# Mutating a nanobody against a membrane lipoprotein

The starting design is a nanobody that meets its target, a membrane lipoprotein, mainly through its CDR2 loop. All structures and binding outcomes here are computed, and none has been tested experimentally.

Target sequence, possibly a single domain: MFKRLILFLSICMLLSGCGHEEGDLFILKETTQGSDTIDSYQAAIKEAKTDGTFDVDGDYINTLFKGDTVMYIKEDKNKGYTQVQMMDGLDEDTKWWIPSDIFEKVIKKK

Starting nanobody: QVQLQESGGGLVQPGGSLRLSCAASGRTEGIDSMSWFRQAPGKEREFVAVAQVLGNMTFYADSVQGRFTVSRDDAKNTVYLQMNSLKPEDTAVYYCAIRIRLPSGEFEEYWGQGTQVTVSS

The two are predicted to dock like this:
């Protein structure tokens, strides 16, 4: 049991960008946006590419603030989005999707 | 009020590069985004690129994706547009715009006077 745990940790440390596990805690080192669904985020991107407006309405697209703690839930690898749960702040316990590349840029381990 | 000062326009050959600048001055607290639009003669103004302050995101019109890069210098309240691989179709007056989020949650928009970019042999 202990040997298996050490082996898995060693492999992840050698392969930068190993996936996260549900329940992993992170702190946002930068403010970012998340969406209720992946489709909502993609629609907001499409609108921003058309008229320069990435609208944050609090229902479909919400602001996730620097300093807040988030819990990793899952990744949709086909679409490239990561779902997190807010663990503090005004939006505590709500879940949001973030583009996976943005998520990796704005987190640090708790 | 907010004043926008654009610069960097000019005449360039196809395949060339230009860098536009737009400096914002005055009551600039609460800038939410800084963006570029363009208008060719006889056409409607169209979106080119935006730099969103919150989340540090950038978006581009499909027609310029991969050729143009928008960036900000927050200390100077300045947005830049690096335009590479310019085509005759890029000929237009380029306008800078900023959006400011008020304490009320409402937005105000401010527009520059425009700078001419001409891409021609």
């Amino acid at each position: 049991m202990f040997k298996r745990l050490i082996l898995f940790l060693s492999i992840c440390m050698l392969l930068s960008g190993c996936g996260h596990e549900e329940g992993d805690l992170f702190i946002l080192k930068e403010t970012t946006q998340g969406s209720d669904t992946i489709d909502s985020y993609q629609a907001a991107i499409k609108e921003a590419k058309t008229d320069g407006t990435f609208d944050v309405d609090g229902d479909y697209i919400n602001t996730l603030f620097k300093g807040d703690t988030v819990m990793y839930i899952k990744e949709d690898k086909n679409k490239g989005y990561t779902q997190v749960q807010m663990m503090d702040g005004l939006d505590e316990d709500t879940k949001w999707w973030i583009p996976s590349d943005i998520f990796e840029k704005v987190i640090k381990k708790k | 009020q907010v004043q926008l000062q654009e610069s960097g326009g000019g005449l360039v050959q196809p395949g060339g590069s230009l860098r536009l600048s737009c400096a914002a001055s005055g009551r600039t607290e609460g800038i939410d985004s800084m963006s570029w639009f363009r208008q060719a003669p006889g056409k409607e103004r169209e979106f080119v690129a935006v730099a969103q302050v919150l989340g540090n995101m950038t978006f581009y019109a499909d027609s310029v994706q991969g050729r143009f890069t928008v960036s900000r210098d927050d200390a100077k309240n300045t947005v830049y547009l690096q335009m590479n691989s310019l085509k005759p179709e890029d000929t237009a007056v380029y306008y800078c715009a900023i959006r400011i989020r008020l304490p009320s949650g409402e937005f105000e928009e401010y527009w520059g006077q425009g700078t001419q970019v001409t891409v021609s042999s």

Numbering runs sequentially along each chain, without an antibody scheme. The binder's framework Phe47 lies across target residues Ala48 to Gly52. In CDR2, Gln52, Met57 and Phe59 gather around the target's Phe54, while Leu54 and Gly55 reach its Thr31. From CDR3, Arg99 forms a salt bridge with target Asp55. Each trial mutates the running best and is compared with it.

## Trial 1: G55P

Binder Gly55 shares a backbone hydrogen bond with target Thr31. Is G55P expected to raise or lower affinity?

It is expected to raise it, and becomes the running best. Proline rests against target Gln33 and Phe54, and its ring probably stiffens CDR2. The binder's Arg99 salt bridge goes, but its Arg101 pairs with target Asp57.

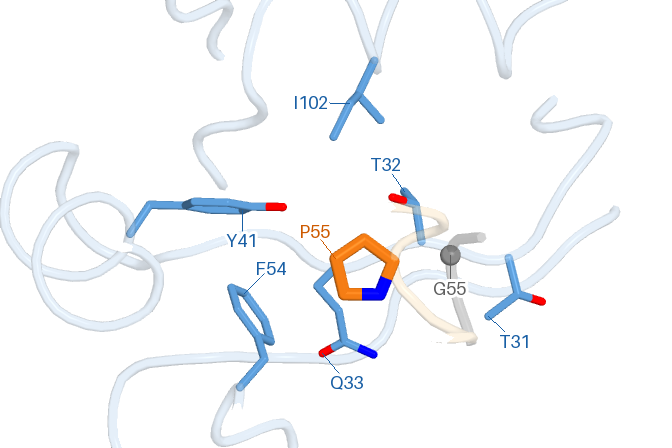
G55P near target Thr31, Gln33 and Phe54, with the old side chain gray, the new one orange and target residues blue. Only one of the repeated predictions is pictured each time, with dashes for its possible hydrogen bonds; some don't hold up in repeat predictions, and the text doesn't count them.

## Trial 2: L54S and F59L

Binder Leu54 touches target Thr31, and Phe59 covers target Ile45, Ala48, Lys49 and Phe54. Do L54S and F59L damage binding?

They don't; predicted binding improves greatly, and both are carried forward. Ser54 hydrogen-bonds to target Gln33 and the Thr31 backbone, suggesting a polar site. Leu59 keeps Ile45 and Lys49, while binder Met57 gains target Phe54. The pair shares the credit.

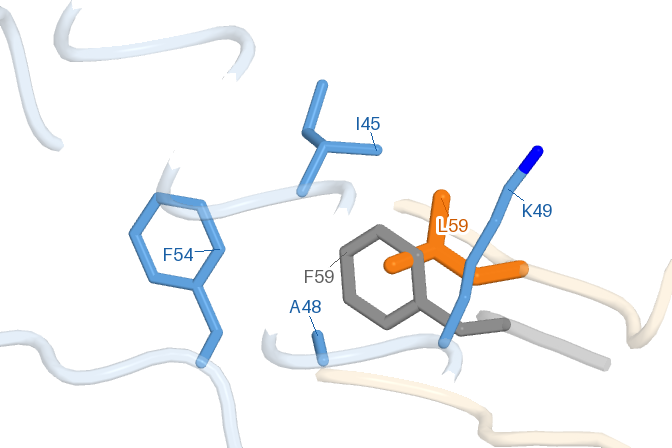
F59L beside target Ile45, Ala48, Lys49 and Phe54.

## Trial 3: Q52R

Binder Gln52 leans on target Phe54. Is Q52R likely to strengthen binding?

No, it probably weakens it sharply. Arginine keeps that contact and hydrogen-bonds to the target's Gly52 backbone, but binder Pro55 loses target Gln33 and Met57 loses Phe54. The long, charged side chain may displace its neighbors.

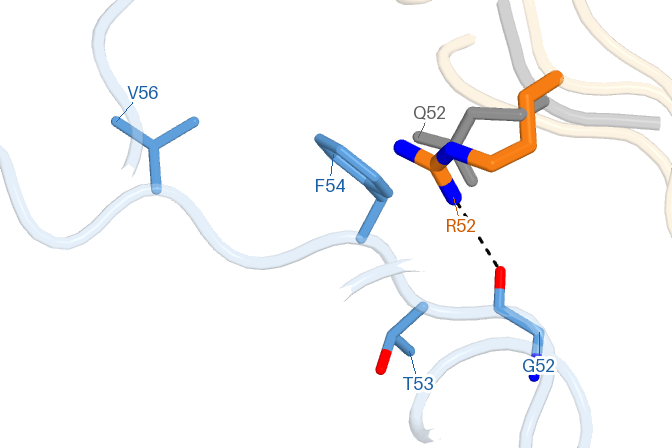
Q52R with target Gly52, Thr53 and Phe54.

## Trial 4: V50I and S54R

Binder Val50 grazes target Gly52, and Ser54 hydrogen-bonds to target Thr31 and Gln33. Should V50I with S54R enhance or reduce affinity?

The prediction is a reduction. Ile50 still only grazes Gly52, and Arg54 touches Thr31 without either hydrogen bond. Losing those bonds is the likelier cause, though the mutations come together.

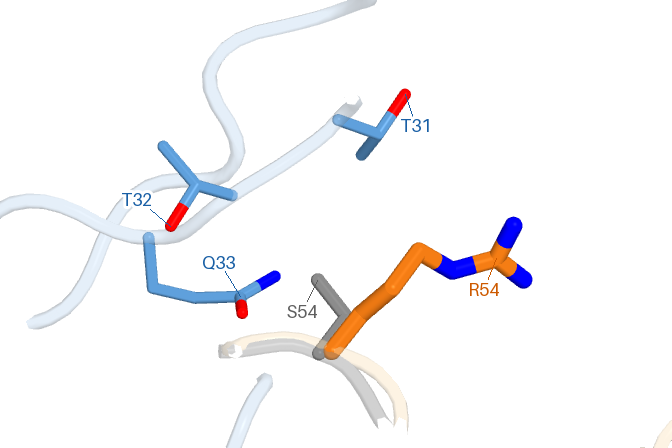
S54R beside target Thr31, Thr32 and Gln33.

## Trial 5: P55G and N56G

Binder Pro55 sits against target Gln33 and Phe54, and Asn56 has a backbone hydrogen bond with target Lys105. Do P55G and N56G harm binding?

They do; predicted binding suffers badly, and no reliable pose emerges. Adjacent glycines may leave CDR2 too flexible.

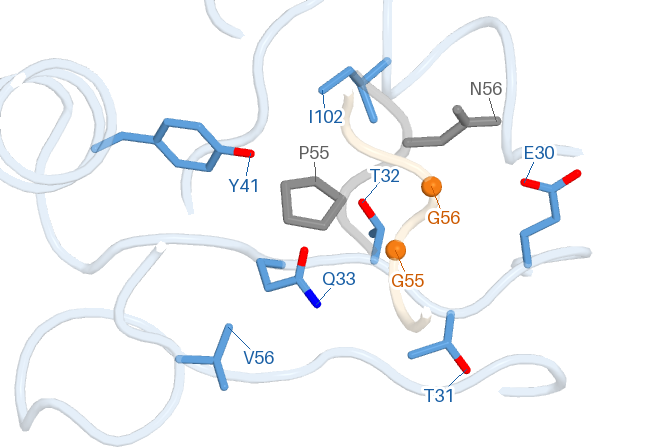
P55G and N56G near target Thr31, Gln33, Tyr41 and Ile102.

## Trial 6: Q52I

Binder Gln52 again starts against target Phe54. Is Q52I likely to tighten binding?

No, it is probably neutral, and the running best stays. Isoleucine also contacts Phe54, so a nonpolar side chain seems acceptable. Gains elsewhere, such as binder Ser33 bonding to the target's Gly52 backbone, may offset losses that include the Arg101 salt bridge.

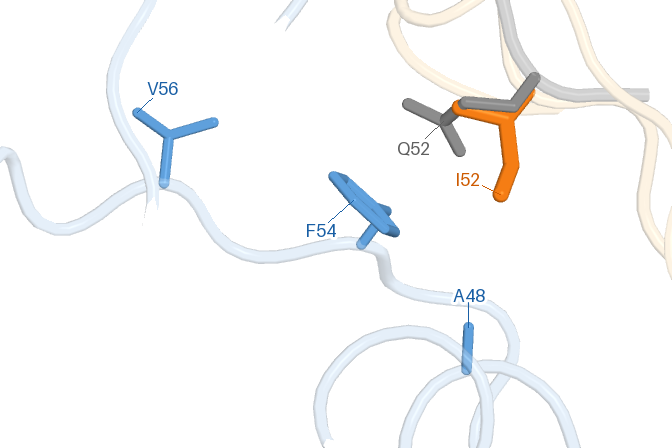
Q52I with target Ala48, Phe54 and Val56.

## Trial 7: P55L

The ring of binder Pro55 contacts target Gln33 and Phe54. Which way is P55L expected to move affinity?

It is expected to fall steeply, and the binder finds no dependable placement. Leucine is also nonpolar, but is bulkier and lacks the backbone restraint that this loop seems to need.

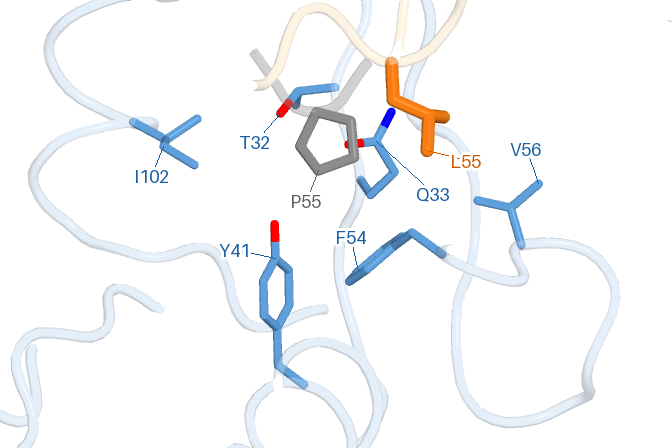
P55L near target Gln33, Tyr41 and Phe54.

## Trial 8: D32E

Binder Asp32, in CDR1, only brushes target Val56. Does D32E impair binding?

It doesn't; modelled binding improves, making this the running best. Glu32 touches Val56 just as lightly, so its own contacts don't explain the gain. Nearby, binder Ser33 now rests on target Thr53 and Ser35 on target Gly52, perhaps reflecting a shift in CDR1.

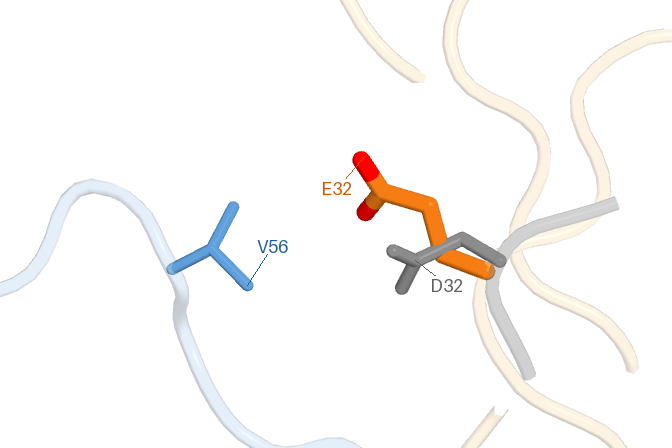
D32E beside target Val56.

## Trial 9: P55G and L59F

Binder Pro55 meets target Gln33 and Phe54, while Leu59 meets target Ile45 and Lys49. Are P55G and L59F, both starting residues, likely to strengthen binding?

No, they probably weaken it greatly. Phe59 reaches Ile45, Ala48 and Phe54, but Gly55 merely skims target Thr31 and Thr32, and binder Ser33 and Ser35 lose their hold. Removing proline plausibly contributes, given the first trial.

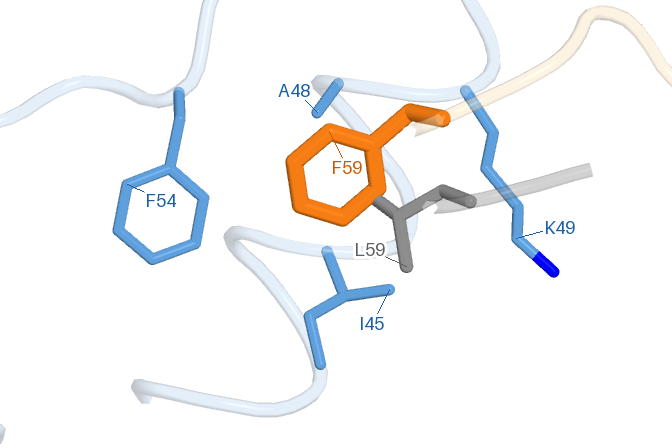
L59F with target Ile45, Ala48, Lys49 and Phe54.

## Trial 10: S35G

Binder Ser35 lies against target Gly52. Is S35G expected to enhance or reduce affinity?

It is expected to reduce it substantially. Gly35 makes no lasting contact, and binder Ser33 loses its packing and hydrogen bond with target Thr53. Serine may supply just enough bulk to meet a target residue with no side chain.

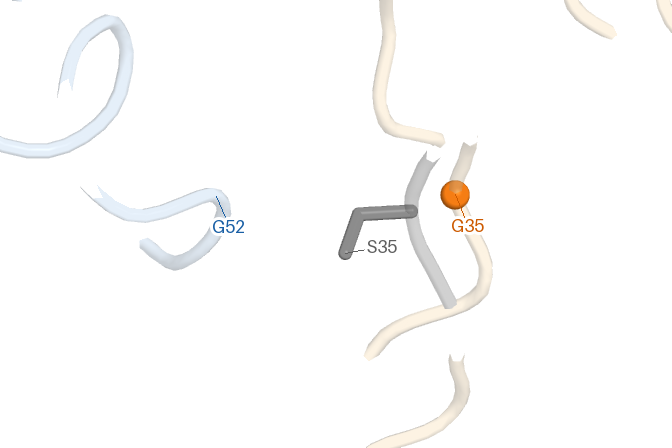
S35G opposite target Gly52.

## Trial 11: S35H and P55K

Binder Ser35 touches target Gly52, and Pro55 touches target Gln33 and Phe54. Do S35H and P55K damage binding?

They do, severely, in a prediction that yields no trustworthy pose. Histidine may crowd Gly52 and lysine may loosen CDR2, but this trial cannot separate them.

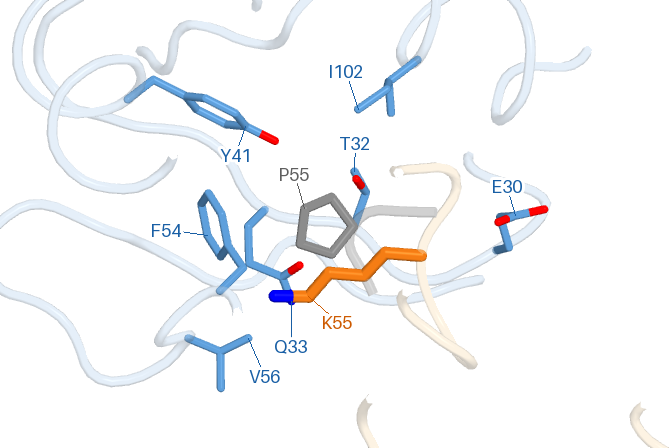
P55K laid onto the earlier design's pose, near target Gln33, Tyr41 and Phe54.

## Trial 12: P55K

Binder Pro55 again begins against target Gln33 and Phe54. Is P55K alone likely to strengthen binding?

No, it probably weakens it drastically. The binder adopts a different pose, with Lys55 touching target Val56 and hydrogen-bonding to its backbone. Proline's removal apparently undoes the original fit, which could suffice to explain the previous trial.

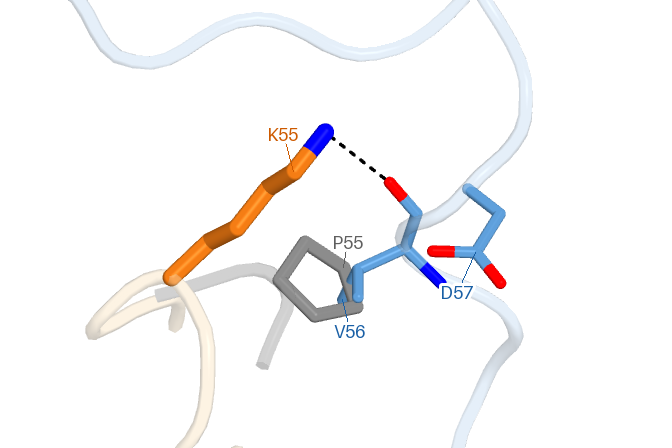
P55K near target Val56 and Asp57, with the old binder laid onto the new pose.

## Trial 13: E32V

Binder Glu32 has only slight contact with target Val56. Should E32V raise or lower affinity?

It is expected to do neither, so Glu32 stays. Valine lightly touches target Thr53 instead, suggesting that this peripheral position needs no negative charge.

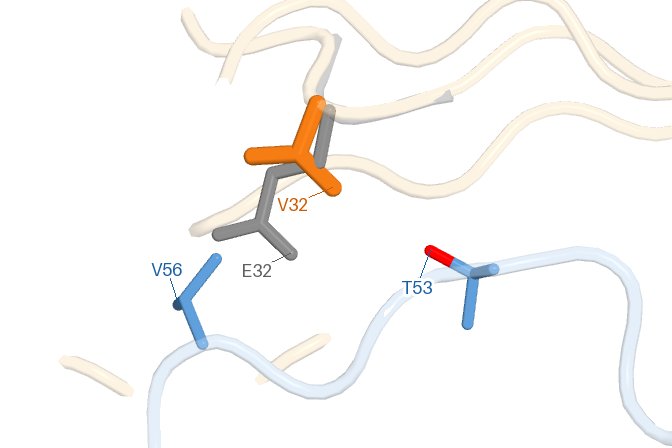
E32V near target Thr53 and Val56.

## Trial 14: S33I and S35N

Binder Ser33 touches and hydrogen-bonds to target Thr53, and Ser35 rests on target Gly52. Do S33I and S35N hurt binding?

They do; computed binding suffers. Ile33 keeps the packing without the hydrogen bond. Asn35 bonds to the Gly52 backbone, but binder Phe37 and Val50 lose Gly52, as though the larger residues prop the surfaces apart.

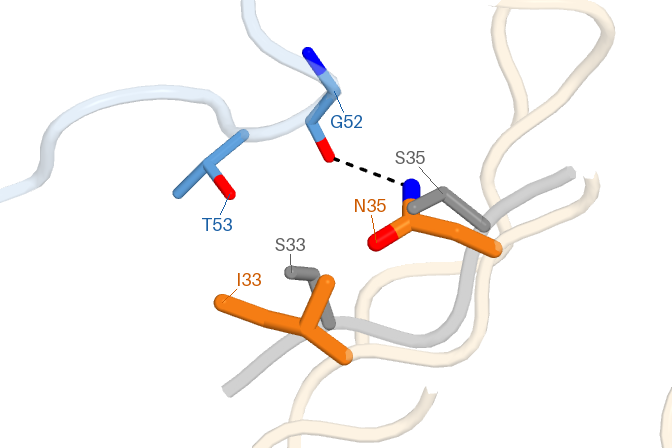
S33I and S35N facing target Gly52 and Thr53.

## Trial 15: P55M

Binder Pro55 nestles against target Gln33 and Phe54. Is P55M likely to improve binding?

No, it is probably far weaker, with no convincing pose. As with glycine, leucine and lysine, the likely problem is losing proline's compact, rigid ring.

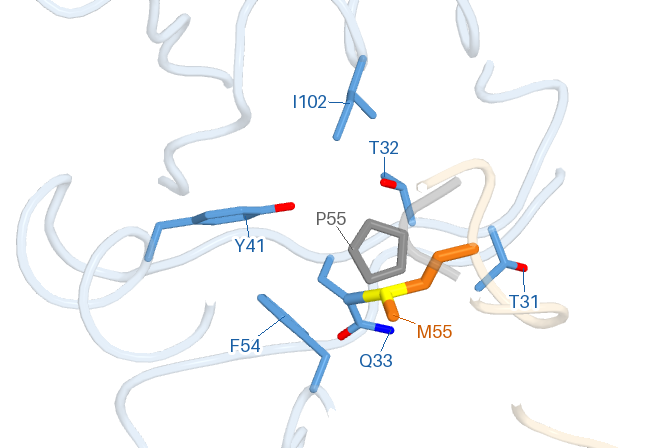
P55M near target Gln33, Tyr41 and Phe54.

## Trial 16: N56Y and M57W

Binder Asn56 has a backbone hydrogen bond with target Lys105, and Met57 contacts target Phe54 and Ile102. Are N56Y and M57W expected to enhance or reduce affinity?

A large reduction is expected, and the complex cannot be placed with confidence. The aromatic rings may not fit here, though either mutation could be responsible.

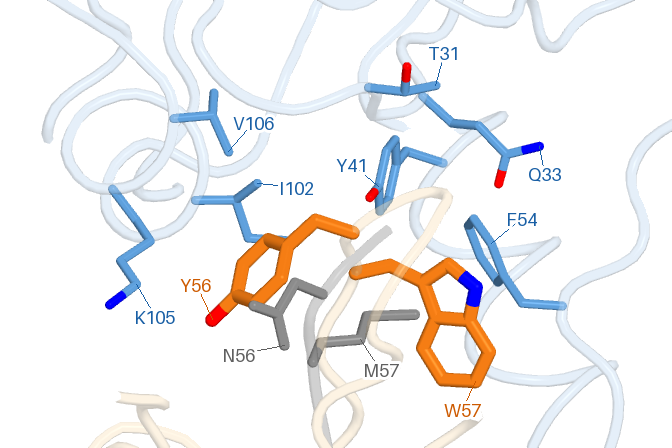
N56Y and M57W near target Phe54, Ile102 and Lys105.

## Trial 17: S33R and R101K

Binder Ser33 hydrogen-bonds to target Thr53, and Arg101 pairs with target Asp57. Do S33R and R101K damage binding?

They do; predicted binding suffers heavily. Arg33 bonds to Thr53 and the target's Gly52 backbone, yet binder Ser35, Phe37 and Val50 all lose Gly52. Lys101 holds no steady contact. Crowding and the missing salt bridge may both matter.

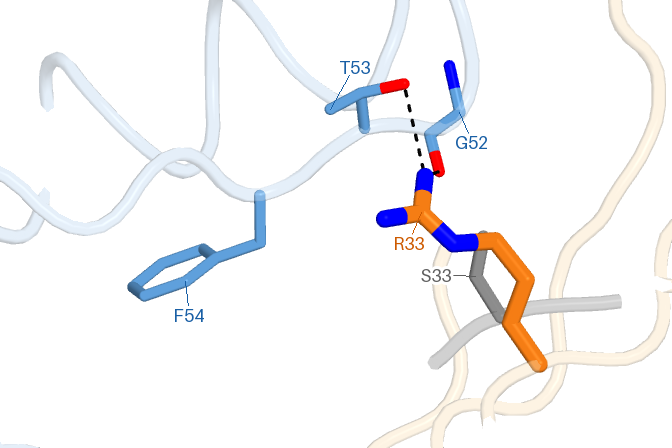
S33R with target Gly52, Thr53 and Phe54.

## Trial 18: S54L

Binder Ser54 hydrogen-bonds to target Gln33 and the Thr31 backbone. Is S54L likely to strengthen binding?

No, it probably weakens it. Leucine touches Thr31 but forms neither bond. This single reversion suggests that serine supplies at least part of the second trial's gain.

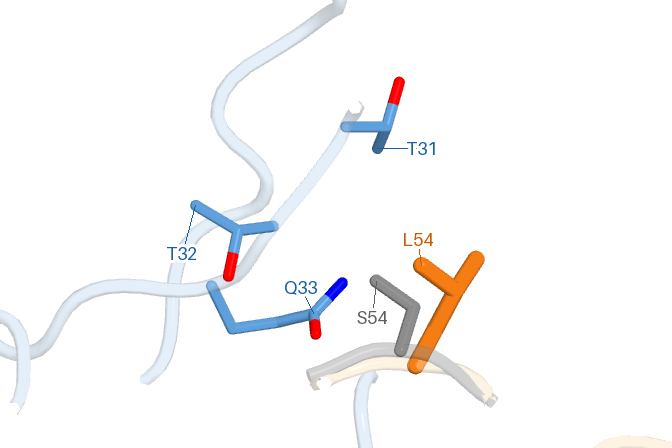
S54L beside target Thr31, Thr32 and Gln33.

## What the target wants

The best design comes from trial 8 and carries D32E, L54S, G55P and F59L. Its interface is confidently modelled, and it is predicted to bind far better than the start.

Final nanobody: QVQLQESGGGLVQPGGSLRLSCAASGRTEGIESMSWFRQAPGKEREFVAVAQVSPNMTLYADSVQGRFTVSRDDAKNTVYLQMNSLKPEDTAVYYCAIRIRLPSGEFEEYWGQGTQVTVSS

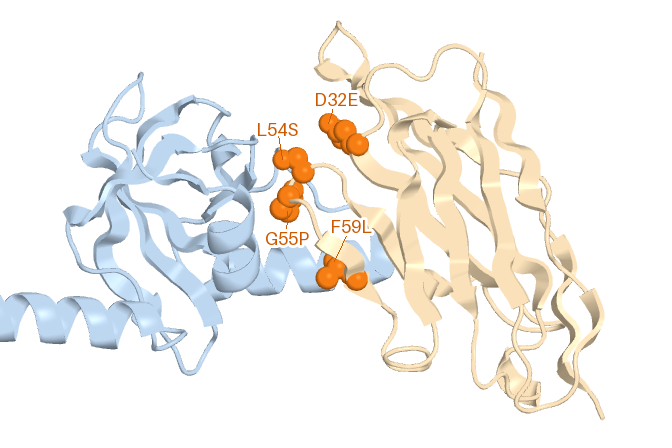
The whole final complex, with the target pale blue, the binder pale orange and side chains that differ from the start as orange spheres.

The predictions favor a CDR2 with proline at binder position 55, against target Gln33 and Phe54, and a small polar serine at 54, bonding to target Thr31 and Gln33. Met57 and Leu59 provide nonpolar packing, though neither is tested alone. Binder position 52 accepts glutamine or isoleucine, and position 32 glutamate or valine.

They also favor serines at binder positions 33 and 35, which let target Gly52 and Thr53 come close, with Phe37, Phe47 and Val50 also meeting Gly52. Binder Arg101 adds a salt bridge to target Asp57, of uncertain weight.

The changes to avoid, by these predictions, are replacing Pro55, arginine at 52, leucine at 54, glycine at 35, and paired glycines or aromatics in CDR2. Larger residues at 33 and 35 also fare poorly in the combinations tried, even when they add hydrogen bonds.